# Mutating a minibinder against a Trm112 family protein

The target is a Trm112 family protein from a Nitrosopumilales archaeon.

Target sequence: MRRSMLDILACPIDKYYPLELIEIDTAEDKIIKENVIKEGILFCSQCSRFYPIIEEIPVMLPDELRDKEKDIQFLQKWQEKIPSKIIKNGNPWHL

Starting binder: SREEFEELVRRFIEVVAEIKGVDPEKVEEYFYFFASKLDEREAFRILYFNFRSQAKKHGKLYEKLEEIYEEFLKLN

The predicted pose of the binder on its target:
């Protein structure tokens, strides 16, 4: 995900803007001269929903379209880098 | 063409709705929410990758999803 996408993305559930970005793995794209988020989280402070960024792709889906097993595995994989407000209390599910 | 893209979108929505066991109208609503924020081609690509991993559990539906995406890549 390009970092500049934060300027246009809102929570798909409650439309809250801006989302909080948690960077886990980033790189600079030398061609566009912009940071690209490879792994991370978009977090809505209004509803406490988290949206993984996996392989540069944001998982901005409503609850019924989410994959719980995949989301739990993502949280487990990056647990040491993810804030406790998400690990312990994030929606739609947490560890 | 626009008509070809819209047909691919309809097929995509139906496959995803079957994978998730939800009403196709809910998938359609979400697609157009994303498309209202992004370019429609980018929205399609992001949603395809989001559902590709979920589809892997569903054999024939996964094959349909891959066919739809291959057709999408051939459009301008």

All structures and binding effects here are a prediction model's best guesses, and none has been measured.

## Phenylalanine in place of Ile46

Q: The starting binder has no reliable placement on the target, so Ile46, in helix 3, has no known partners. Is this mutation positive, negative or null for predicted affinity?

A: Null, most likely. Phe46 settles against target Ile57 and Pro58, but without a clear gain, and the start remains the working design.

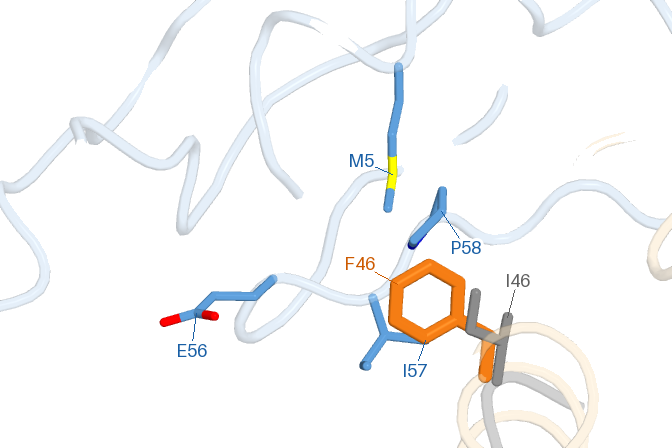
Phenylalanine in place of Ile46 near target Ile57 and Pro58, with the old side chain gray, the new one orange and target residues blue. Only one of the repeated predictions is pictured each time, with dashes for its possible hydrogen bonds; the text counts only contacts that most of the models share.

## Glycine in place of Ser1, glutamate in place of Phe34, methionine in place of Leu38, glutamine in place of Arg45

Q: These binder residues, spread over loops and helices 2 and 3, have no established contacts. Would ordering this variant give me a better binder?

A: No, a predicted equivalent, so it is not kept. Its position on the target remains uncertain.

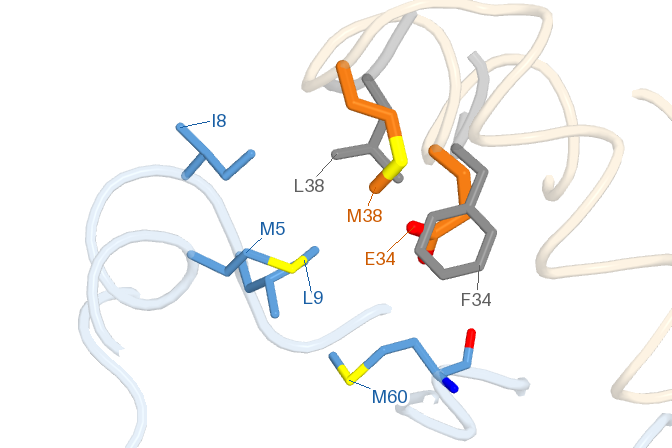
Methionine in place of Leu38 and glutamate in place of Phe34, with target Met5, Ile8, Leu9 and Met60.

## Tryptophan in place of Phe51

Q: Binder Phe51, in helix 3, has no defined partner. Does a larger ring damage the interface?

A: Yes, predicted binding suffers, and the mutation is dropped. Neither version docks convincingly, so contacts cannot explain why.

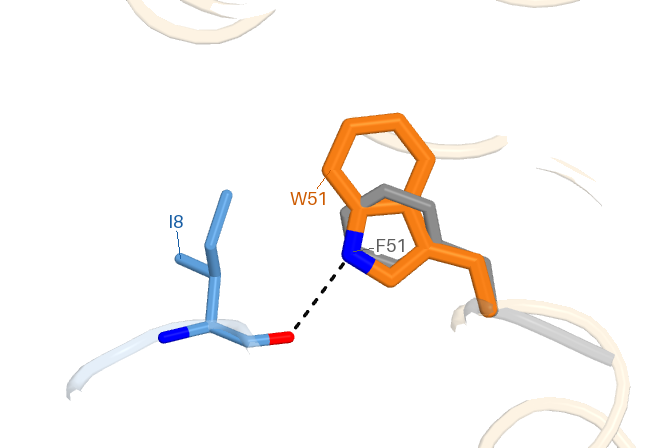
Tryptophan in place of Phe51 near target Ile8, with the old binder overlaid on the new pose.

## Glutamate in place of Ser53

Q: Binder Ser53, also in helix 3, has no assignable contacts. Does the variant hold onto the target as well as before?

A: Yes, about as well in the model. The added charge brings no settled binding mode and is not kept.

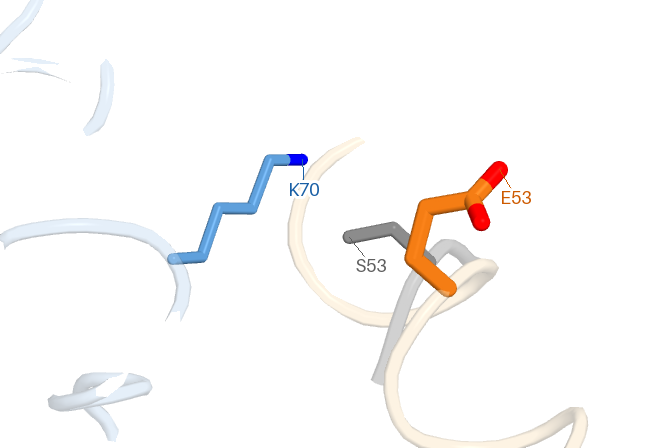
Glutamate in place of Ser53, with target Lys70.

## Methionine in place of Asn50

Q: What binder Asn50 touches from helix 3 is uncertain. How does this hydrophobic replacement rate for affinity?

A: Negative, the model suggests, so Asn50 stays. The variant's placement is too doubtful to show a cause.

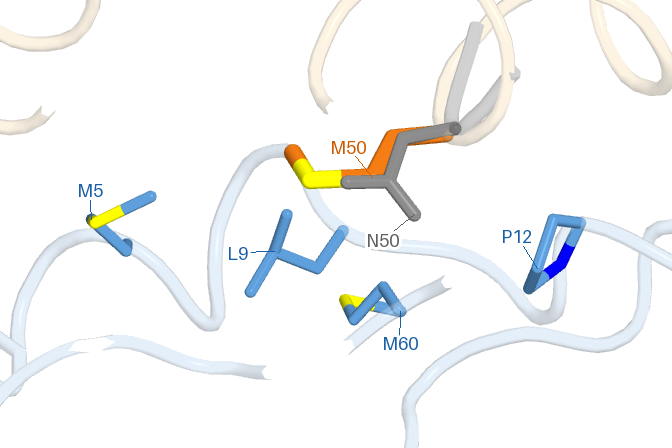
Methionine in place of Asn50 near target Met5, Leu9, Pro12 and Met60, with the old binder overlaid on the new pose.

## Isoleucine in place of Leu47

Q: Binder Leu47, in helix 3, also lacks known partners. Would ordering this variant get me a better binder?

A: No, a worse one is predicted, and Leu47 stays. Isoleucine generally suits helices less well, but no dependable contacts explain the result.

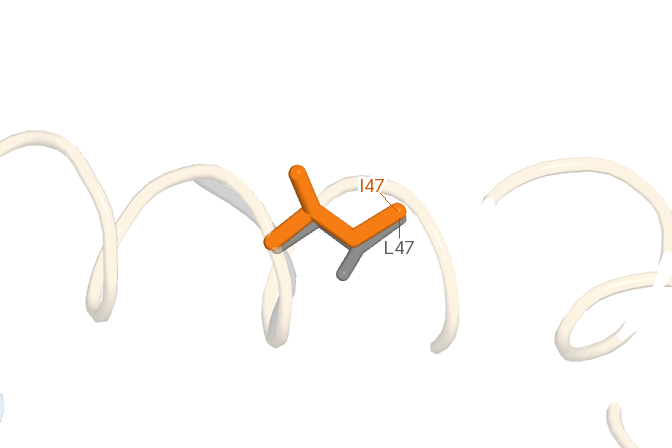
Isoleucine in place of Leu47, with the old binder overlaid on the new pose and no target residue near enough to draw.

## Histidine in place of Tyr30

Q: Binder Tyr30 sits in helix 2 without established contacts. Does this mutation harm the interface?

A: No, predicted binding benefits greatly, and this becomes the working design. The binder now docks in a defined way, with His30 hydrogen-bonding to the backbone of target Met60 and resting against Leu61, Pro62 and Leu65. The smaller ring probably brings its nitrogen to a backbone group that tyrosine cannot approach suitably.

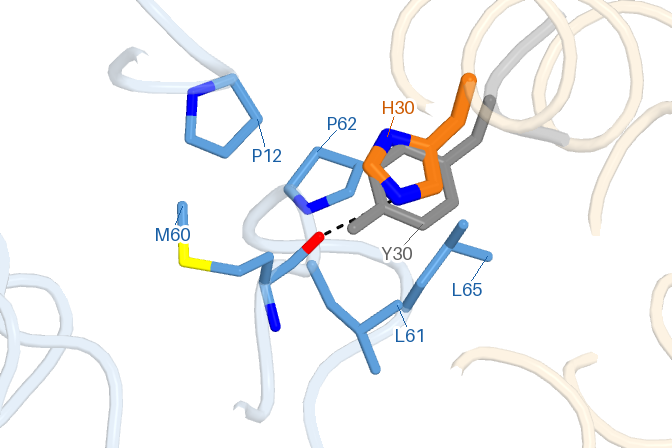
Histidine in place of Tyr30, with target Pro12, Met60, Leu61, Pro62 and Leu65.

## Arginine in place of Lys20, arginine in place of Phe34, valine in place of Lys37, lysine in place of Gln54

Q: Lys20, in helix 1, lies against target Leu65 and hydrogen-bonds to the Arg66 backbone. Phe34 covers target Met60, and Lys37 grazes target Ile8 and Ala10. Gln54 hydrogen-bonds to the target's Leu65 backbone and touches Asp67. Does the variant hold on as well?

A: No, far less well in the model, and it is discarded. Reliable docking disappears. A charge beside hydrophobic target Met60 may contribute, but no mutation can be singled out.

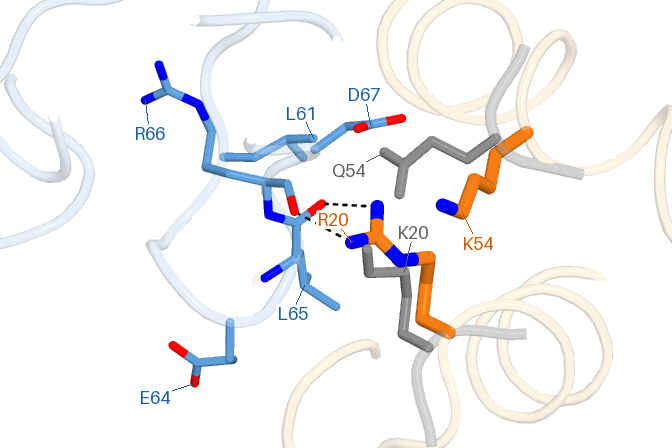
Arginine in place of Lys20 and lysine in place of Gln54, with target Leu61, Glu64, Leu65, Arg66 and Asp67.

## Leucine in place of Phe12

Q: Binder Phe12, in helix 1, makes no lasting contact with the target. Is the predicted effect positive, negative or null?

A: Negative, most likely, so Phe12 stays. Leu12 also misses the target. Binder Val22 and Ile46 pick up target Leu65 and Ile57, respectively, but His30 and Gln54 lose their hold on target Leu65. Phe12 may support the interface through the binder's fold.

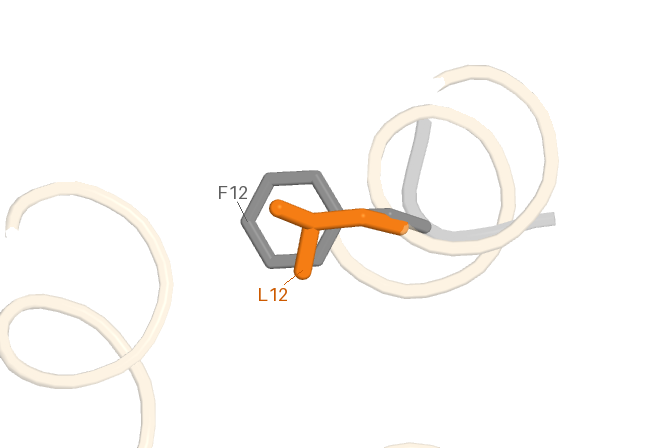
Leucine in place of Phe12, with no target residue near enough to draw.

## Leucine in place of Ile46

Q: Binder Ile46 now rests on target Pro58. Would ordering this variant give me a better binder?

A: No, the prediction is worse, and Ile46 stays. Leu46 still meets target Pro58, while binder Phe34 adds target Leu9 and Pro12, and Asn50 hydrogen-bonds to the target's Met60 backbone. These extra contacts leave the decline unexplained.

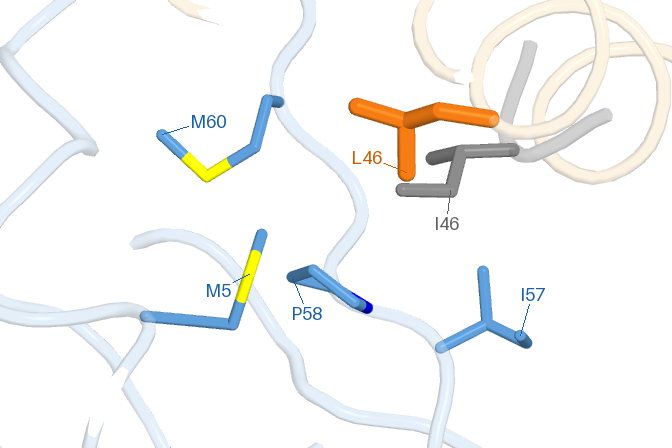
Leucine in place of Ile46, with target Met5, Ile57, Pro58 and Met60.

## Tyrosine in place of Phe33, histidine in place of Lys37, histidine in place of Phe49, asparagine in place of Gln54

Q: Phe33, in helix 2, lies against target Pro12 and Lys15, and Phe49, in helix 3, against target Ile57. Lys37 skims target Ile8 and Ala10, while Gln54 engages target Leu65 and Asp67. Do these mutations damage the interface?

A: Yes, predicted binding suffers, and none is kept. Tyr33 loses target Pro12, and Asn54 trades the backbone bond to target Leu65 for a hydrogen bond to Asp67. Both histidines keep the old partners. Either loss could matter, but neither is isolated.

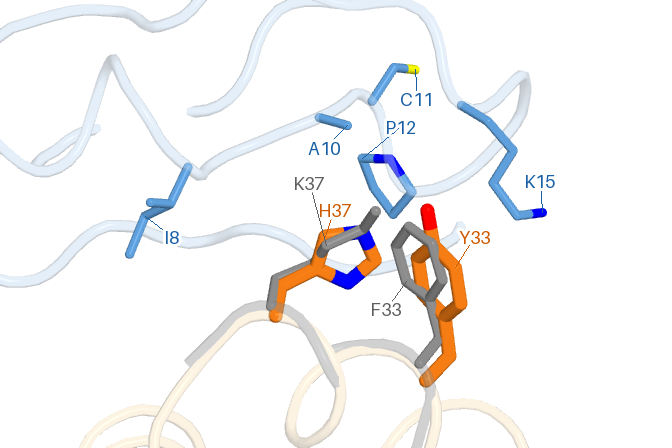
Tyrosine in place of Phe33 and histidine in place of Lys37, with target Ile8, Ala10, Cys11, Pro12 and Lys15.

## Methionine in place of Phe34

Q: Binder Phe34 sits against target Met60. Does the variant hold on as well as before?

A: Yes, and even better in the model, making it the working design. Met34 keeps target Met60, and neighbouring Phe33 gains target Ala10. A flexible hydrophobic chain may let helix 2 seat more comfortably than a rigid ring does.

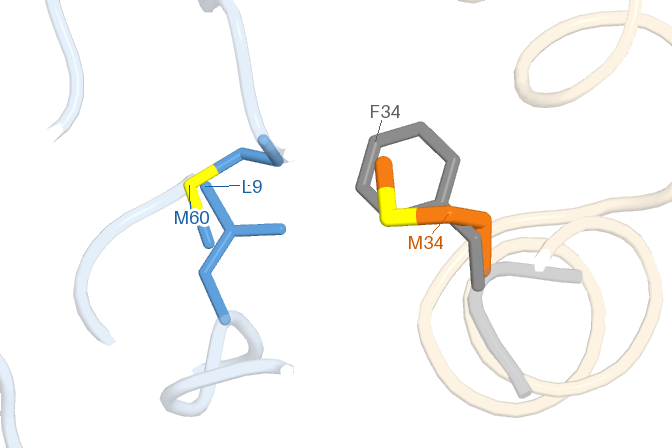
Methionine in place of Phe34, with target Leu9 and Met60.

## Lysine in place of Phe33, phenylalanine in place of Lys37, glutamine in place of Arg45, methionine in place of Phe51

Q: Phe33 spans target Ala10, Cys11, Pro12 and Lys15, and Phe51 meets target Leu61 and Leu65. Lys37 brushes target Ile8 and Ala10, and Arg45 brushes target Ile57. How does the set rate for predicted affinity?

A: Null, most likely, and it is not adopted. Lys33 hydrogen-bonds to the target backbone at Pro12 and Ile13, and Phe37 lies against target Leu9 and Ala10. Gln45 has no steady partner, Met51 and His30 lose target Leu65, and Leu38 and Ile46 lose packing too. Gains and losses seem to cancel.

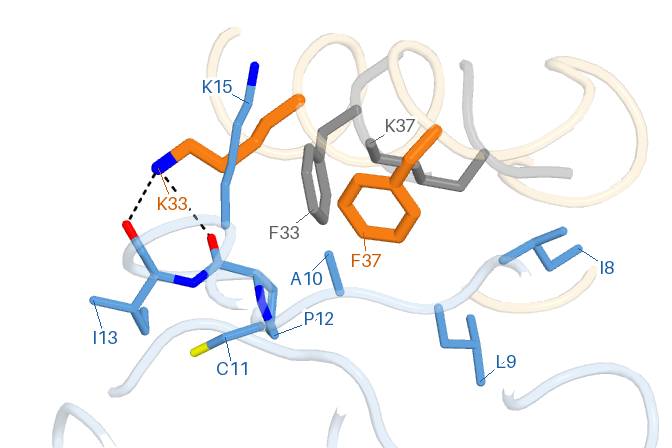
Lysine in place of Phe33 and phenylalanine in place of Lys37, with target Ile8 through Ile13 and Lys15.

## Valine in place of Lys26

Q: Binder Lys26, in helix 2, lies along target Glu64 and forms a salt bridge with it. Would ordering this variant give me a better binder?

A: No, a worse one is expected, so it is set aside. Val26 touches target Glu64 and Leu65, but that packing alone apparently cannot repay the lost charge pair.

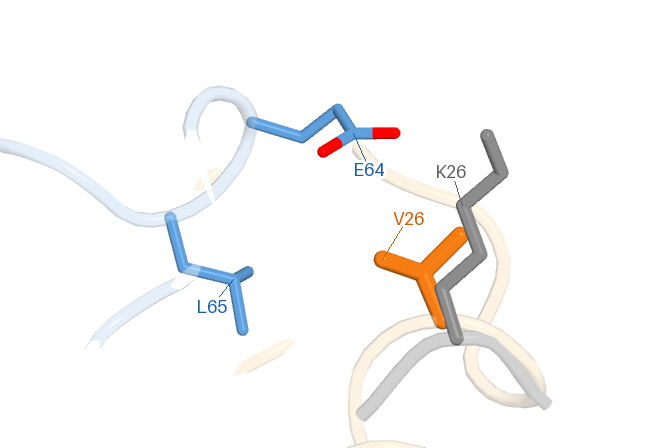
Valine in place of Lys26, with target Glu64 and Leu65.

## Arginine in place of Lys37

Q: Binder Lys37 only just reaches target Ile8 and Ala10. Does this mutation damage the interface?

A: No, predicted binding holds about level, and the working design is unchanged. Arg37 hydrogen-bonds to the backbone of target Ile8, perhaps gaining little because that bond merely replaces one to water.

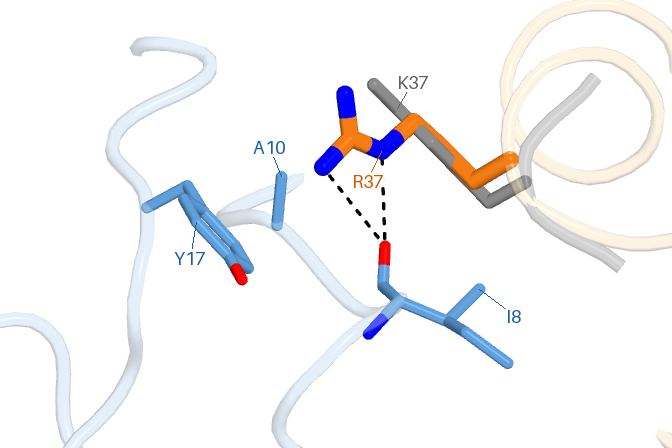
Arginine in place of Lys37, with target Ile8, Ala10 and Tyr17.

## Asparagine in place of Lys20

Q: Binder Lys20 touches target Leu65 and hydrogen-bonds to the Arg66 backbone. Does the variant grip as well?

A: No, its modelled hold is weaker, and Lys20 stays. Asn20 keeps target Leu65 but loses the hydrogen bond, probably for lack of reach. Elsewhere, binder Leu38 leaves target Met5, and new salt bridges from binder Lys57 to target Asp67 and Glu69 do not compensate.

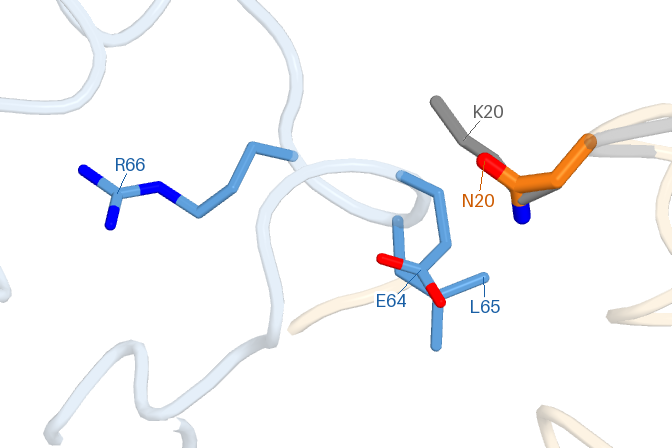
Asparagine in place of Lys20, with target Glu64, Leu65 and Arg66.

## Serine in place of Phe33, alanine in place of Leu38, glutamine in place of Asn50, histidine in place of Phe51

Q: Phe33 covers the target loop around Pro12, and Leu38 meets target Met5, Ile8 and Leu9. Asn50 hydrogen-bonds to the target's Pro58 backbone and touches Val59 and Leu61, while Phe51 meets target Leu61 and Leu65. Is the predicted effect positive, negative or null?

A: Strongly negative, and the set is rejected. The binder no longer docks reliably, plausibly because so much hydrophobic surface goes at once. Individual contributions are unknown.

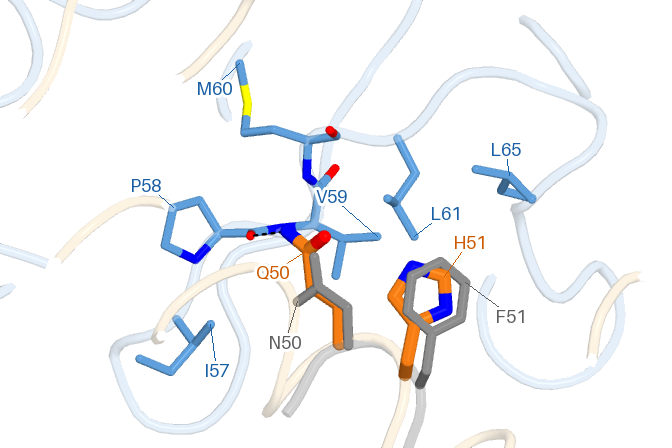
Glutamine in place of Asn50 and histidine in place of Phe51, with target Ile57 through Leu61 and Leu65.

## Valine in place of Lys26, arginine in place of Lys37, methionine in place of Leu38, proline in place of Gly59

Q: Lys26 pairs with target Glu64, Lys37 grazes target Ile8 and Ala10, and Leu38 rests on target Met5, Ile8 and Leu9. Gly59, in helix 4, has no steady target partner. Would ordering this variant give me a better binder?

A: Yes, a better one is predicted, and the whole set enters the working design. Val26 touches target Glu64 and Leu65, and Arg37 both lies against target Ile8 and hydrogen-bonds to its backbone. Met38 only brushes the old partners, and Pro59 makes no lasting contact. Alone, Val26 is unfavorable and Arg37 neutral, so the gain presumably involves Met38, Pro59 or the combination. The contacts do not settle which.

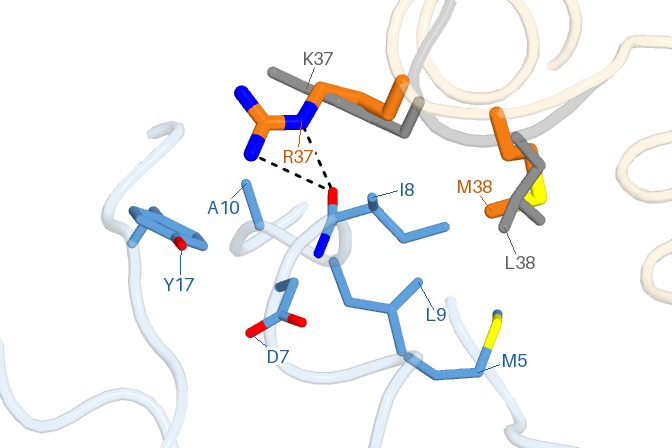
Arginine in place of Lys37 and methionine in place of Leu38, with target Met5, Asp7, Ile8, Leu9, Ala10 and Tyr17.

## Glycine in place of Lys20, tyrosine in place of Phe33, phenylalanine in place of Leu47, arginine in place of Lys57

Q: Lys20 engages target Leu65 and Arg66, Phe33 covers target Ala10, Cys11, Pro12 and Lys15, and Leu47 skims target Met60 and Leu61. Lys57, in a loop, forms a salt bridge with target Glu69. Do these mutations damage the interface?

A: Yes, predicted binding suffers badly, and none is kept. Gly20 loses the backbone bond to target Arg66, Tyr33 loses target Ala10 and Cys11, and Val26 and His30 slip off target Leu65. Phe47 meets target Leu61 and Arg57 adds a salt bridge to target Asp67, but the losses appear to dominate. No single cause is isolated.

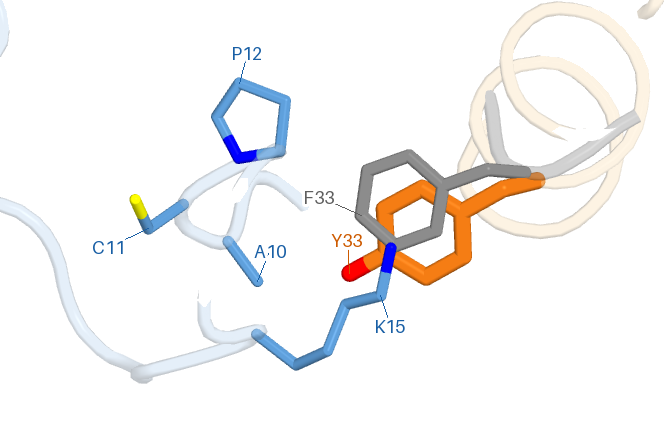
Tyrosine in place of Phe33, with target Ala10, Cys11, Pro12 and Lys15.

## What this target wants from a binder

The best design carries Val26, His30, Met34, Arg37, Met38 and Pro59. Its predicted binding is far better than the start's, with a confidently modelled interface.

Final binder: SREEFEELVRRFIEVVAEIKGVDPEVVEEHFYFMASRMDEREAFRILYFNFRSQAKKHPKLYEKLEEIYEEFLKLN

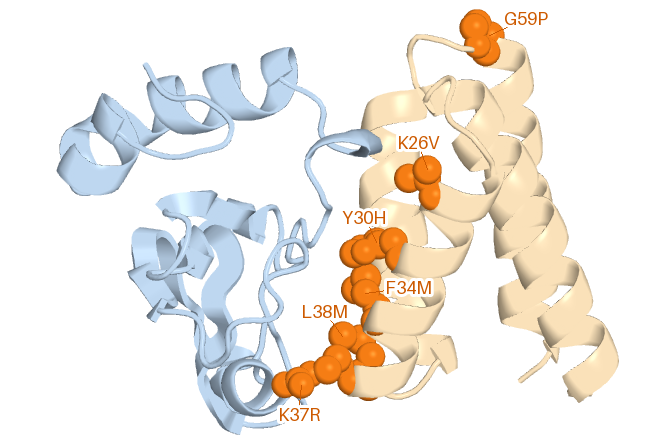
The final complex, with the target pale blue, the binder pale orange and side chains that differ from the start as orange spheres.

The predictions favor hydrophobic packing combined with hydrogen bonds to the target's backbone, chiefly from Ile57 to Arg66. Histidine at binder position 30, bonding to the target's Met60 backbone, is the best-supported feature, followed by flexible, hydrophobic methionine at 34. Binder Lys20, Asn50 and Gln54 supply polar groups that reach the target backbone at Arg66, Pro58 and Leu65, respectively.

Around these, binder Ile46, Phe49 and Phe51 provide hydrophobic cover for target Pro58, Ile57 and the Leu61/Leu65 pair, respectively. Binder Phe33 covers the target's Pro12 loop, although lysine is tolerated there within a larger change. Binder Arg37 and Lys57 hold target Ile8 and Glu69. Val26, Arg37, Met38 and Pro59 are favored only as a set.

The predictions discourage shortening binder Lys20, shrinking Phe12, putting leucine at 46, removing the Lys26 salt bridge on its own, or stripping several hydrophobic side chains together. Extra contacts alone are a poor guide, since several variants gain them and are still predicted to bind less well.